# Editing a minibinder against a Clostridium beijerinckii nucleotidyltransferase domain protein

The target was a polymerase beta nucleotidyltransferase domain-containing protein from Clostridium beijerinckii, possibly represented here by a single domain.

Target sequence: MMDKNLLIMNLKNMMIGLCPDEKFNGISLYLFGSSIKAISSFKDIDIILIYNKKYNNINSIINLRKNMIEYWRKECDIVLDIILLDTCEEREVKFIKKTKAEIIYSK

Its binding site included a strand running from Ile82 to Asp86, with Tyr51 and Phe32 also contributing. Helical residues formed the rest, among them Ile58, Ile62, Arg65, Lys66 and Arg73 in one stretch, and Glu89, Glu92, Val93, Phe95 and Lys98 in another. The binder was a helical minibinder of 66 residues.

Starting design: MPSDAEIRRAIERAFEKRGVPPSDEELDKLVAEFRERFGGKVDDEEELNDLADNIAFLALLRRAAQ

All structures and changes in binding were computed, and none was measured in the laboratory. In each round a script edited the working design, the best found up to that point, and the variant was compared with it. Edited positions always belong to the binder.

## Round 1: Asn54 to Ser and Ala64 to Asp

Editing Asn54 to Ser and Ala64 to Asp, both in helix 3, left predicted affinity about level, and the starting design was retained. Serine gave up asparagine's packing against target Ile83 and Leu84 but kept the hydrogen bond to the Leu84 backbone, while binder Leu58 gained contact with target Leu85. Position 64 only grazed target Lys98 in either form.

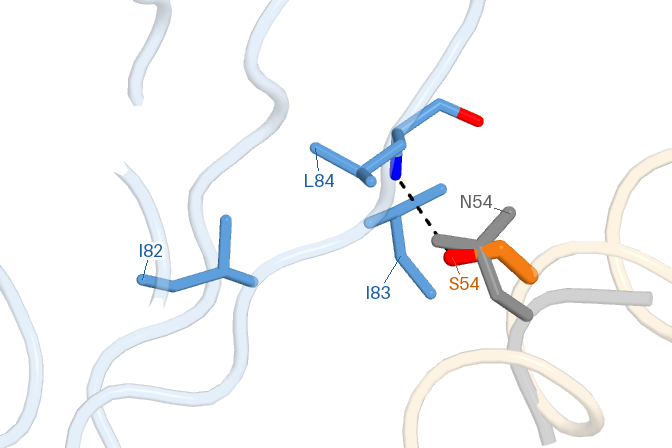
Asn54 to Ser beside target Ile82, Ile83 and Leu84, with the old side chain gray, the new one orange and the target's residues blue. These views use one predicted model apiece and draw its polar contacts as dashes; a bond that most other predictions lack is treated as absent in the text.

## Round 2: Leu58 to Lys and Ala64 to Met

With Leu58 changed to Lys and Ala64 to Met, the modelled interaction became much weaker, and the pair was discarded. Leu58, in helix 3, had rested against target Glu89. A lysine might in principle pair with that acid, but the variant could not be placed reliably on the target, and neither edit could be singled out.

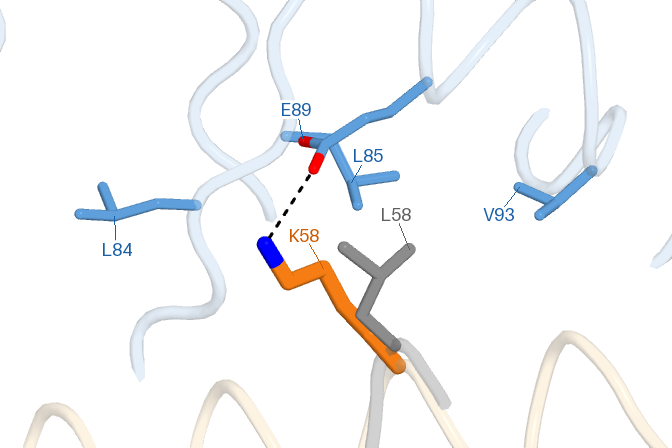
Leu58 to Lys near target Leu84, Leu85, Glu89 and Val93.

## Round 3: Asp50 to Trp and Arg62 to Asn

Predicted affinity fell when Asp50 became Trp and Arg62 became Asn, so neither helix 3 edit was kept. Tryptophan lay against target Ile62, Arg65 and Leu84 and hydrogen-bonded to the Ile82 backbone. However, the salt bridges from Asp50 to target Arg65 and from Arg62 to target Glu92 were gone, and neighbouring contacts shifted. The added bulk apparently did not make up for the lost charge pairing.

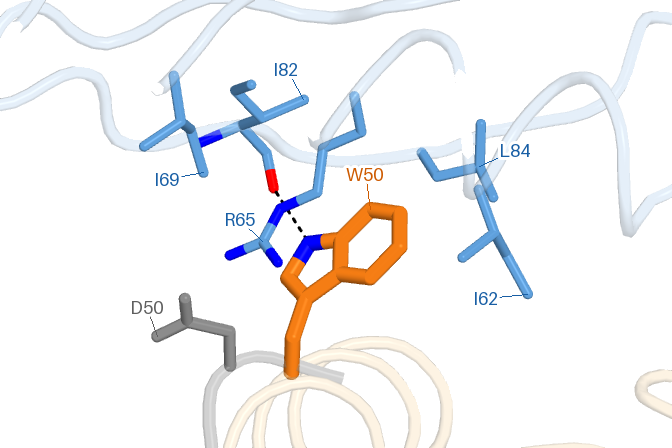
Asp50 to Trp among target Ile62, Arg65, Ile82 and Leu84.

## Round 4: Leu51 to Pro and Arg62 to His

The variant carrying Leu51 to Pro and Arg62 to His was expected to be a far weaker binder and was dropped. Its position on the target was uncertain. Leu51 had made no consistent contact, but proline may have distorted helix 3. Histidine, short and mostly neutral, was also an unlikely substitute in the salt bridge to target Glu92.

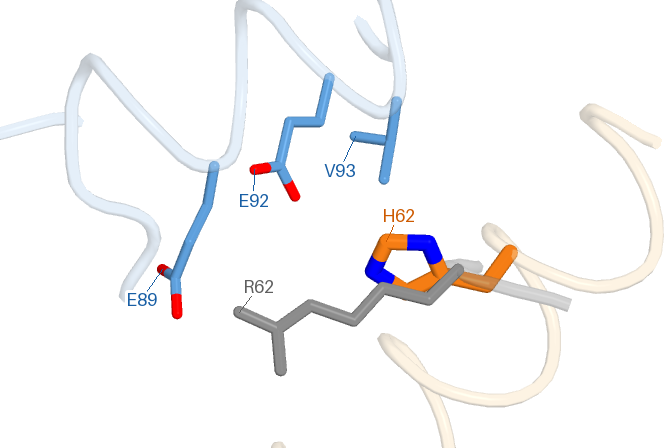
Arg62 to His near target Glu89, Glu92 and Val93.

## Round 5: Arg37 to Phe and Leu61 to Asp

Changing Arg37 to Phe and Leu61 to Asp lowered predicted affinity sharply, and the working design stood. Arg37, in helix 2, had formed a salt bridge with target Glu89 and a hydrogen bond to the Leu84 backbone, neither of which a phenyl ring can supply. Aspartate put a charge where Leu61 had met the target's hydrophobic Val93 and Phe95. Either could have contributed, and no dependable pose emerged.

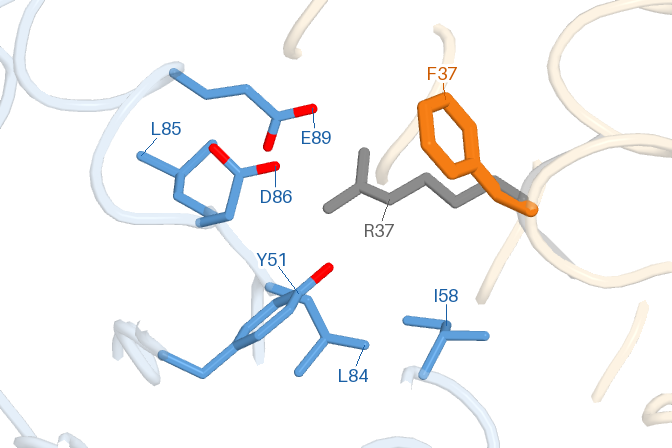
Arg37 to Phe, laid onto the earlier design's pose, near target Tyr51, Leu84 and Glu89.

## Round 6: Arg37 to Leu and Glu47 to Arg

Arg37 to Leu together with Glu47 to Arg made the modelled interaction far weaker and was rejected. The binding arrangement was again unresolved. Leucine removed the polar group at position 37, while position 47 in helix 3, at the fringe of target Ile62 and Lys66, acquired a charge that might repel that lysine.

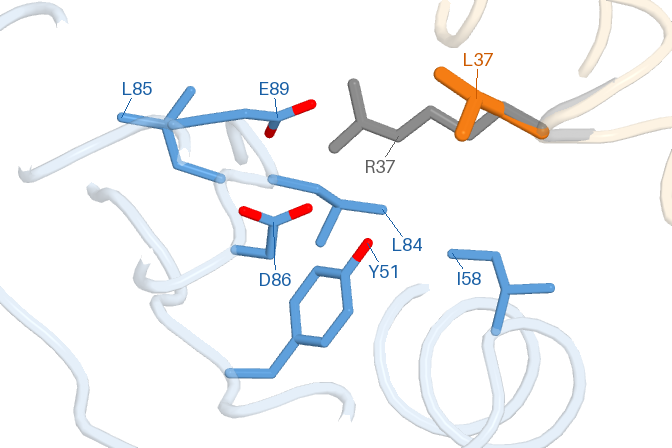
Arg37 to Leu, laid onto the earlier design's pose, near target Tyr51, Ile58 and Glu89.

## Round 7: Phe38 to His

Replacing Phe38 with His gave a design expected to bind more weakly, so phenylalanine stayed. From helix 2 it had covered target Ile58 and Ile62, whereas histidine retained only Ile62. The smaller, more polar ring probably suited this hydrophobic patch less well.

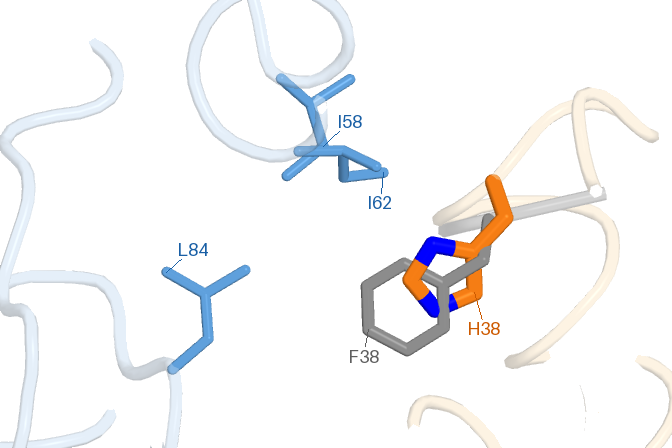
Phe38 to His beside target Ile58, Ile62 and Leu84.

## Round 8: Glu46 to Tyr

Glu46 to Tyr reduced predicted affinity and was not adopted. The helix 3 glutamate had formed a salt bridge with target Arg73, but tyrosine found no lasting partner, and binder Asp50 stopped packing against target Arg65. An acid seemed the better match for this basic region.

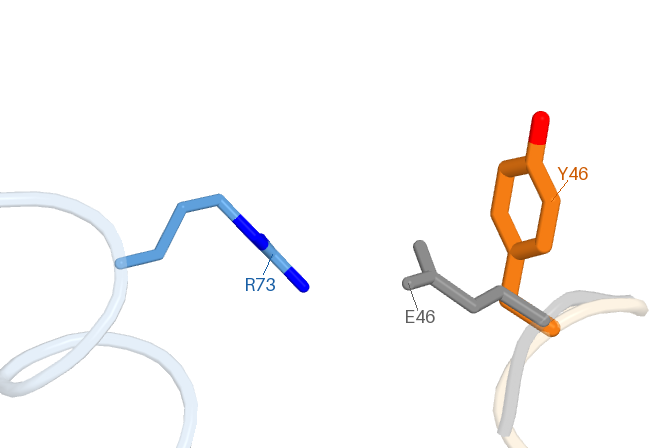
Glu46 to Tyr near target Arg73.

## Round 9: Asn54 to Gln and Leu61 to Ala

After Asn54 was edited to Gln and Leu61 to Ala, the modelled interaction was essentially unchanged, as was the working design. Glutamine hydrogen-bonded to the backbone of target Ile82 as well as Leu84, and packed against Arg65 instead of the strand. Alanine still touched target Val93 but fell short of Phe95. Gains and losses may have cancelled, or both may have been small.

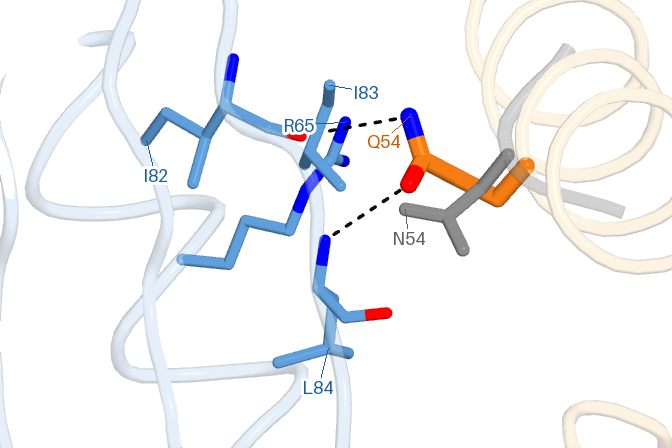
Asn54 to Gln beside target Arg65, Ile82, Ile83 and Leu84.

## Round 10: Arg37 to Gln

Arg37 to Gln made no real difference to predicted affinity and was not carried forward. Glutamine merely brushed target Tyr51, Ile58 and Glu89, losing arginine's salt bridge and backbone hydrogen bond, while binder Lys41 gained packing against Ile58. Arginine's bonds thus appeared to offer little net benefit.

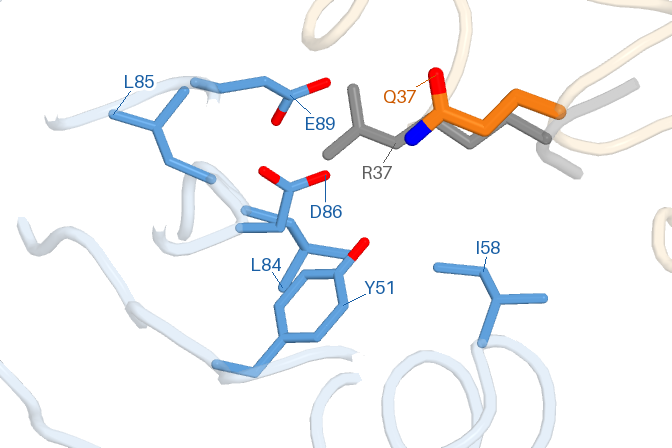
Arg37 to Gln near target Tyr51, Ile58, Leu84 and Glu89.

## Round 11: Arg37 to Lys

With Arg37 changed to Lys, predicted affinity rose, and the variant became the working design. Lysine preserved the salt bridge to target Glu89 but hydrogen-bonded to Tyr51 instead of the Leu84 backbone. Its compact amino group may have fitted between tyrosine and glutamate better than arginine's broad guanidinium. Binder Lys41 also ceased to pack against target Asn59.

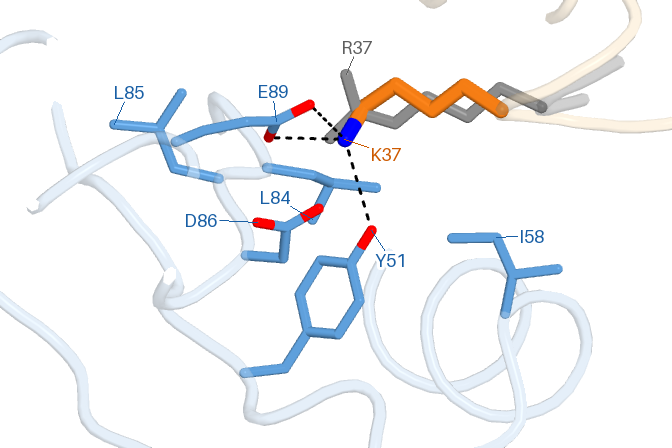
Arg37 to Lys near target Tyr51, Leu84 and Glu89.

## Round 12: Met1 to Pro and Lys41 to Ala

The modelled interaction grew stronger with Met1 edited to Pro and Lys41 to Ala, and both joined Lys37 in the working design. The contacts did not explain the gain. Position 1 had no stable contact before or after, and position 41, in the loop following helix 2, only skimmed target Asn59 in both forms. Neither edit was tested alone.

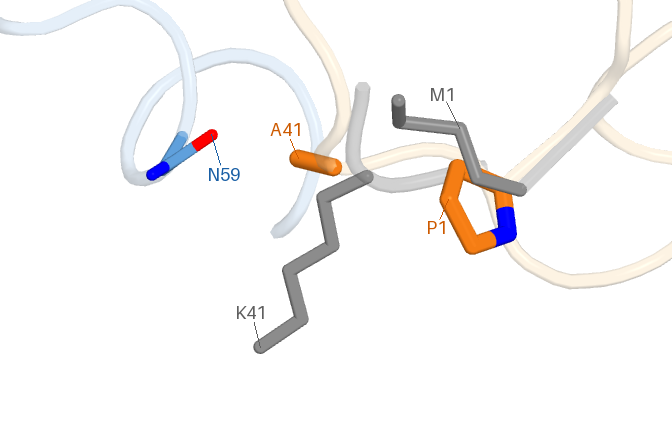
Lys41 to Ala, made together with Met1 to Pro, near target Asn59.

## Round 13: Lys37 to Arg

Returning Lys37 to Arg produced a large fall in predicted affinity, so lysine remained. Arginine still paired with target Glu89, but it traded the Tyr51 hydrogen bond for one to the Leu84 backbone, and binder Phe57 lost contact with target Phe32. Positive charge alone was evidently insufficient, which pointed to lysine's shape and its bond to Tyr51.

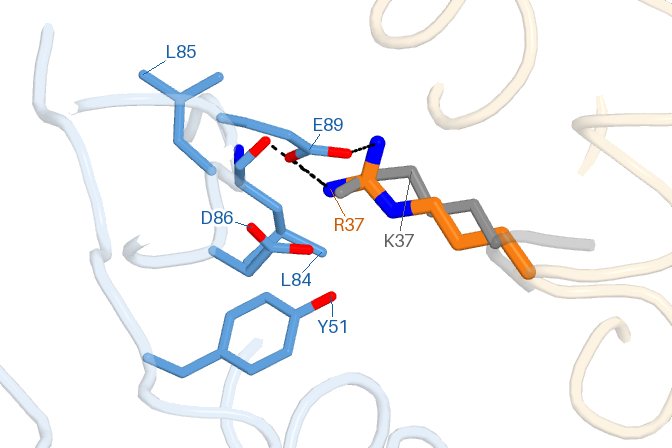
Lys37 to Arg near target Tyr51, Leu84 and Glu89.

## Round 14: Asp43 to Asn and Leu61 to Gln

Asp43 to Asn with Leu61 to Gln was expected to bind about as well as the working design and did not replace it. Loop residue Asp43, initially paired with target Lys66, by now had no regular partner, and asparagine found none. Glutamine packed against target Val93 and Phe95 as leucine had, although binder Phe57 lost its contact with target Phe32.

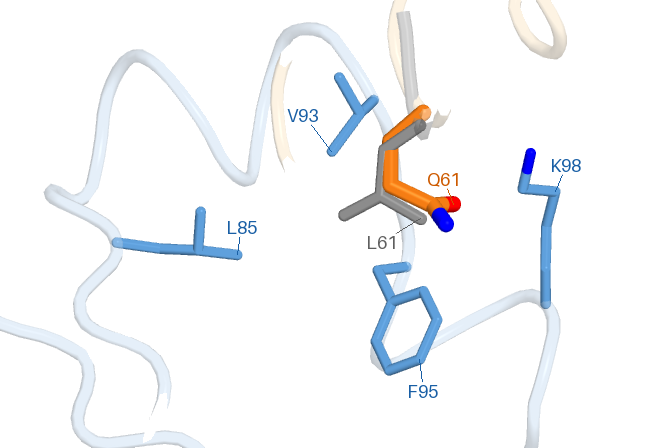
Leu61 to Gln beside target Leu85, Val93, Phe95 and Lys98.

## Round 15: Lys37 to Leu

Editing Lys37 to Leu greatly weakened the modelled interaction, and the variant was set aside. Leucine made only glancing contact with target Ile58, and the bonds to Tyr51 and Glu89 disappeared. This supported a preference for a polar group here, and suggested that Leu37 had contributed to the loss in round 6.

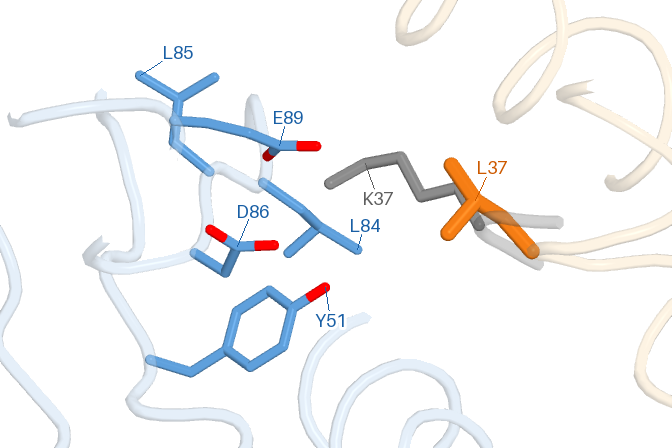
Lys37 to Leu near target Tyr51, Leu84 and Glu89.

## Round 16: Leu61 to Gln

On its own, Leu61 to Gln held predicted affinity roughly steady, and leucine was retained. Packing against target Val93 and Phe95 persisted, presumably through glutamine's methylene groups. Binder Phe57 again lost target Phe32, while binder Glu46 regained its salt bridge to target Arg73. Position 61 thus tolerated a neutral polar side chain.

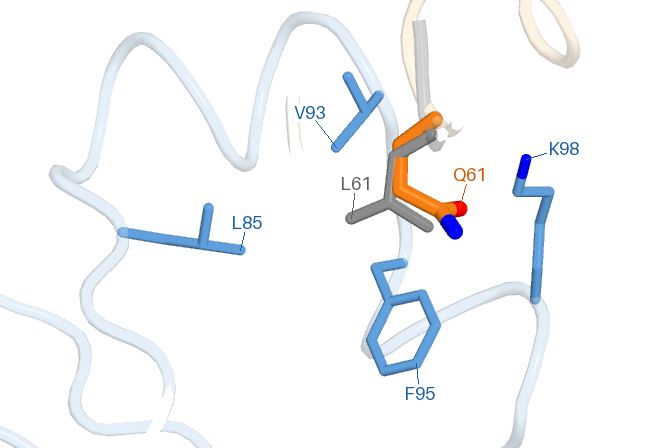
Leu61 to Gln, as a single edit, beside target Val93 and Phe95.

## Round 17: Glu47 to Ser and Leu51 to Lys

Changing Glu47 to Ser and Leu51 to Lys yielded a weaker predicted binder, which was not kept. In the working design Glu47 formed a salt bridge with target Lys66, and serine lost that contact. Lys51 packed against target Ile62, which leucine had only grazed, but brought positive charge near Arg65 and Lys66. Both edits plausibly worsened the charge match.

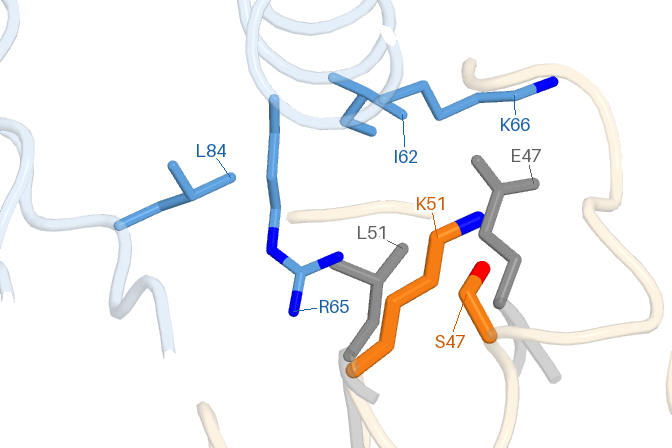
Leu51 to Lys, made together with Glu47 to Ser, near target Ile62, Arg65, Lys66 and Leu84.

## Round 18: Ala64 to Glu

Ala64 to Glu left the modelled interaction much as it was, and alanine stayed. Despite its opposite charge, glutamate touched target Lys98 as lightly as alanine had and formed no salt bridge, consistent with a peripheral position.

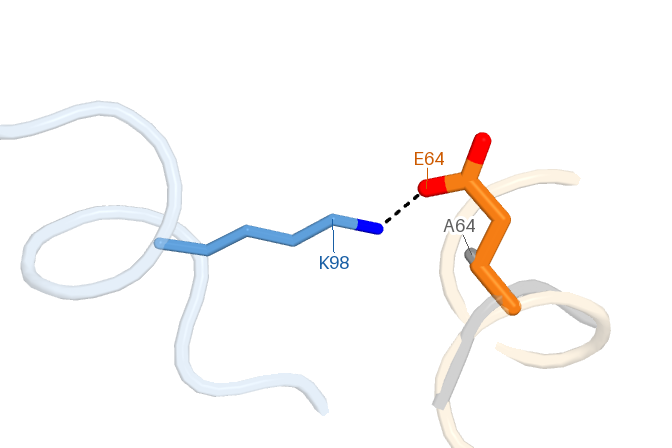
Ala64 to Glu near target Lys98.

## The final design and the target's preferences

The best design came from round 12 and carried Met1 to Pro, Arg37 to Lys and Lys41 to Ala. It was expected to be a far stronger binder than the starting design, and its interface was predicted with confidence.

Final design: PPSDAEIRRAIERAFEKRGVPPSDEELDKLVAEFREKFGGAVDDEEELNDLADNIAFLALLRRAAQ

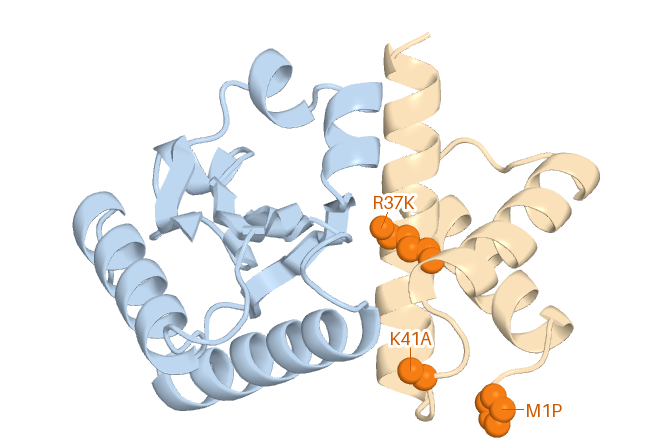
The whole final complex, with the target pale blue, the binder pale orange and the side chains that differ from the start as orange spheres.

The predictions most clearly favored lysine at binder position 37, bonded to both target Tyr51 and Glu89, with phenylalanine at 38 covering target Ile58 and Ile62. Along helix 3 they favored complementary charges: Glu47 and Asp50 facing target Lys66 and Arg65, and Arg62 facing target Glu92, although these were tested only in paired edits. Glutamate was also preferred to tyrosine at 46, even though its bridge to target Arg73 was absent from the final model.

Every residue tried at binder position 54 hydrogen-bonded to the target's Leu84 backbone, suggesting a role for a polar side chain there. Binder Phe57, never edited, packed against target Phe32, Ile83 and Phe95, and binder Leu58 against target Glu89. Position 61 accepted leucine or glutamine, and 64 alanine or glutamate. Pro1 and Ala41 were favored as a pair, for reasons that remained unclear.

The predictions argued against leucine or a return to arginine at 37, and against histidine at 38. Less certainly, because the edits came in pairs, they discouraged removing the charges at 47, 50 and 62, or introducing proline or lysine at 51, lysine at 58 or aspartate at 61.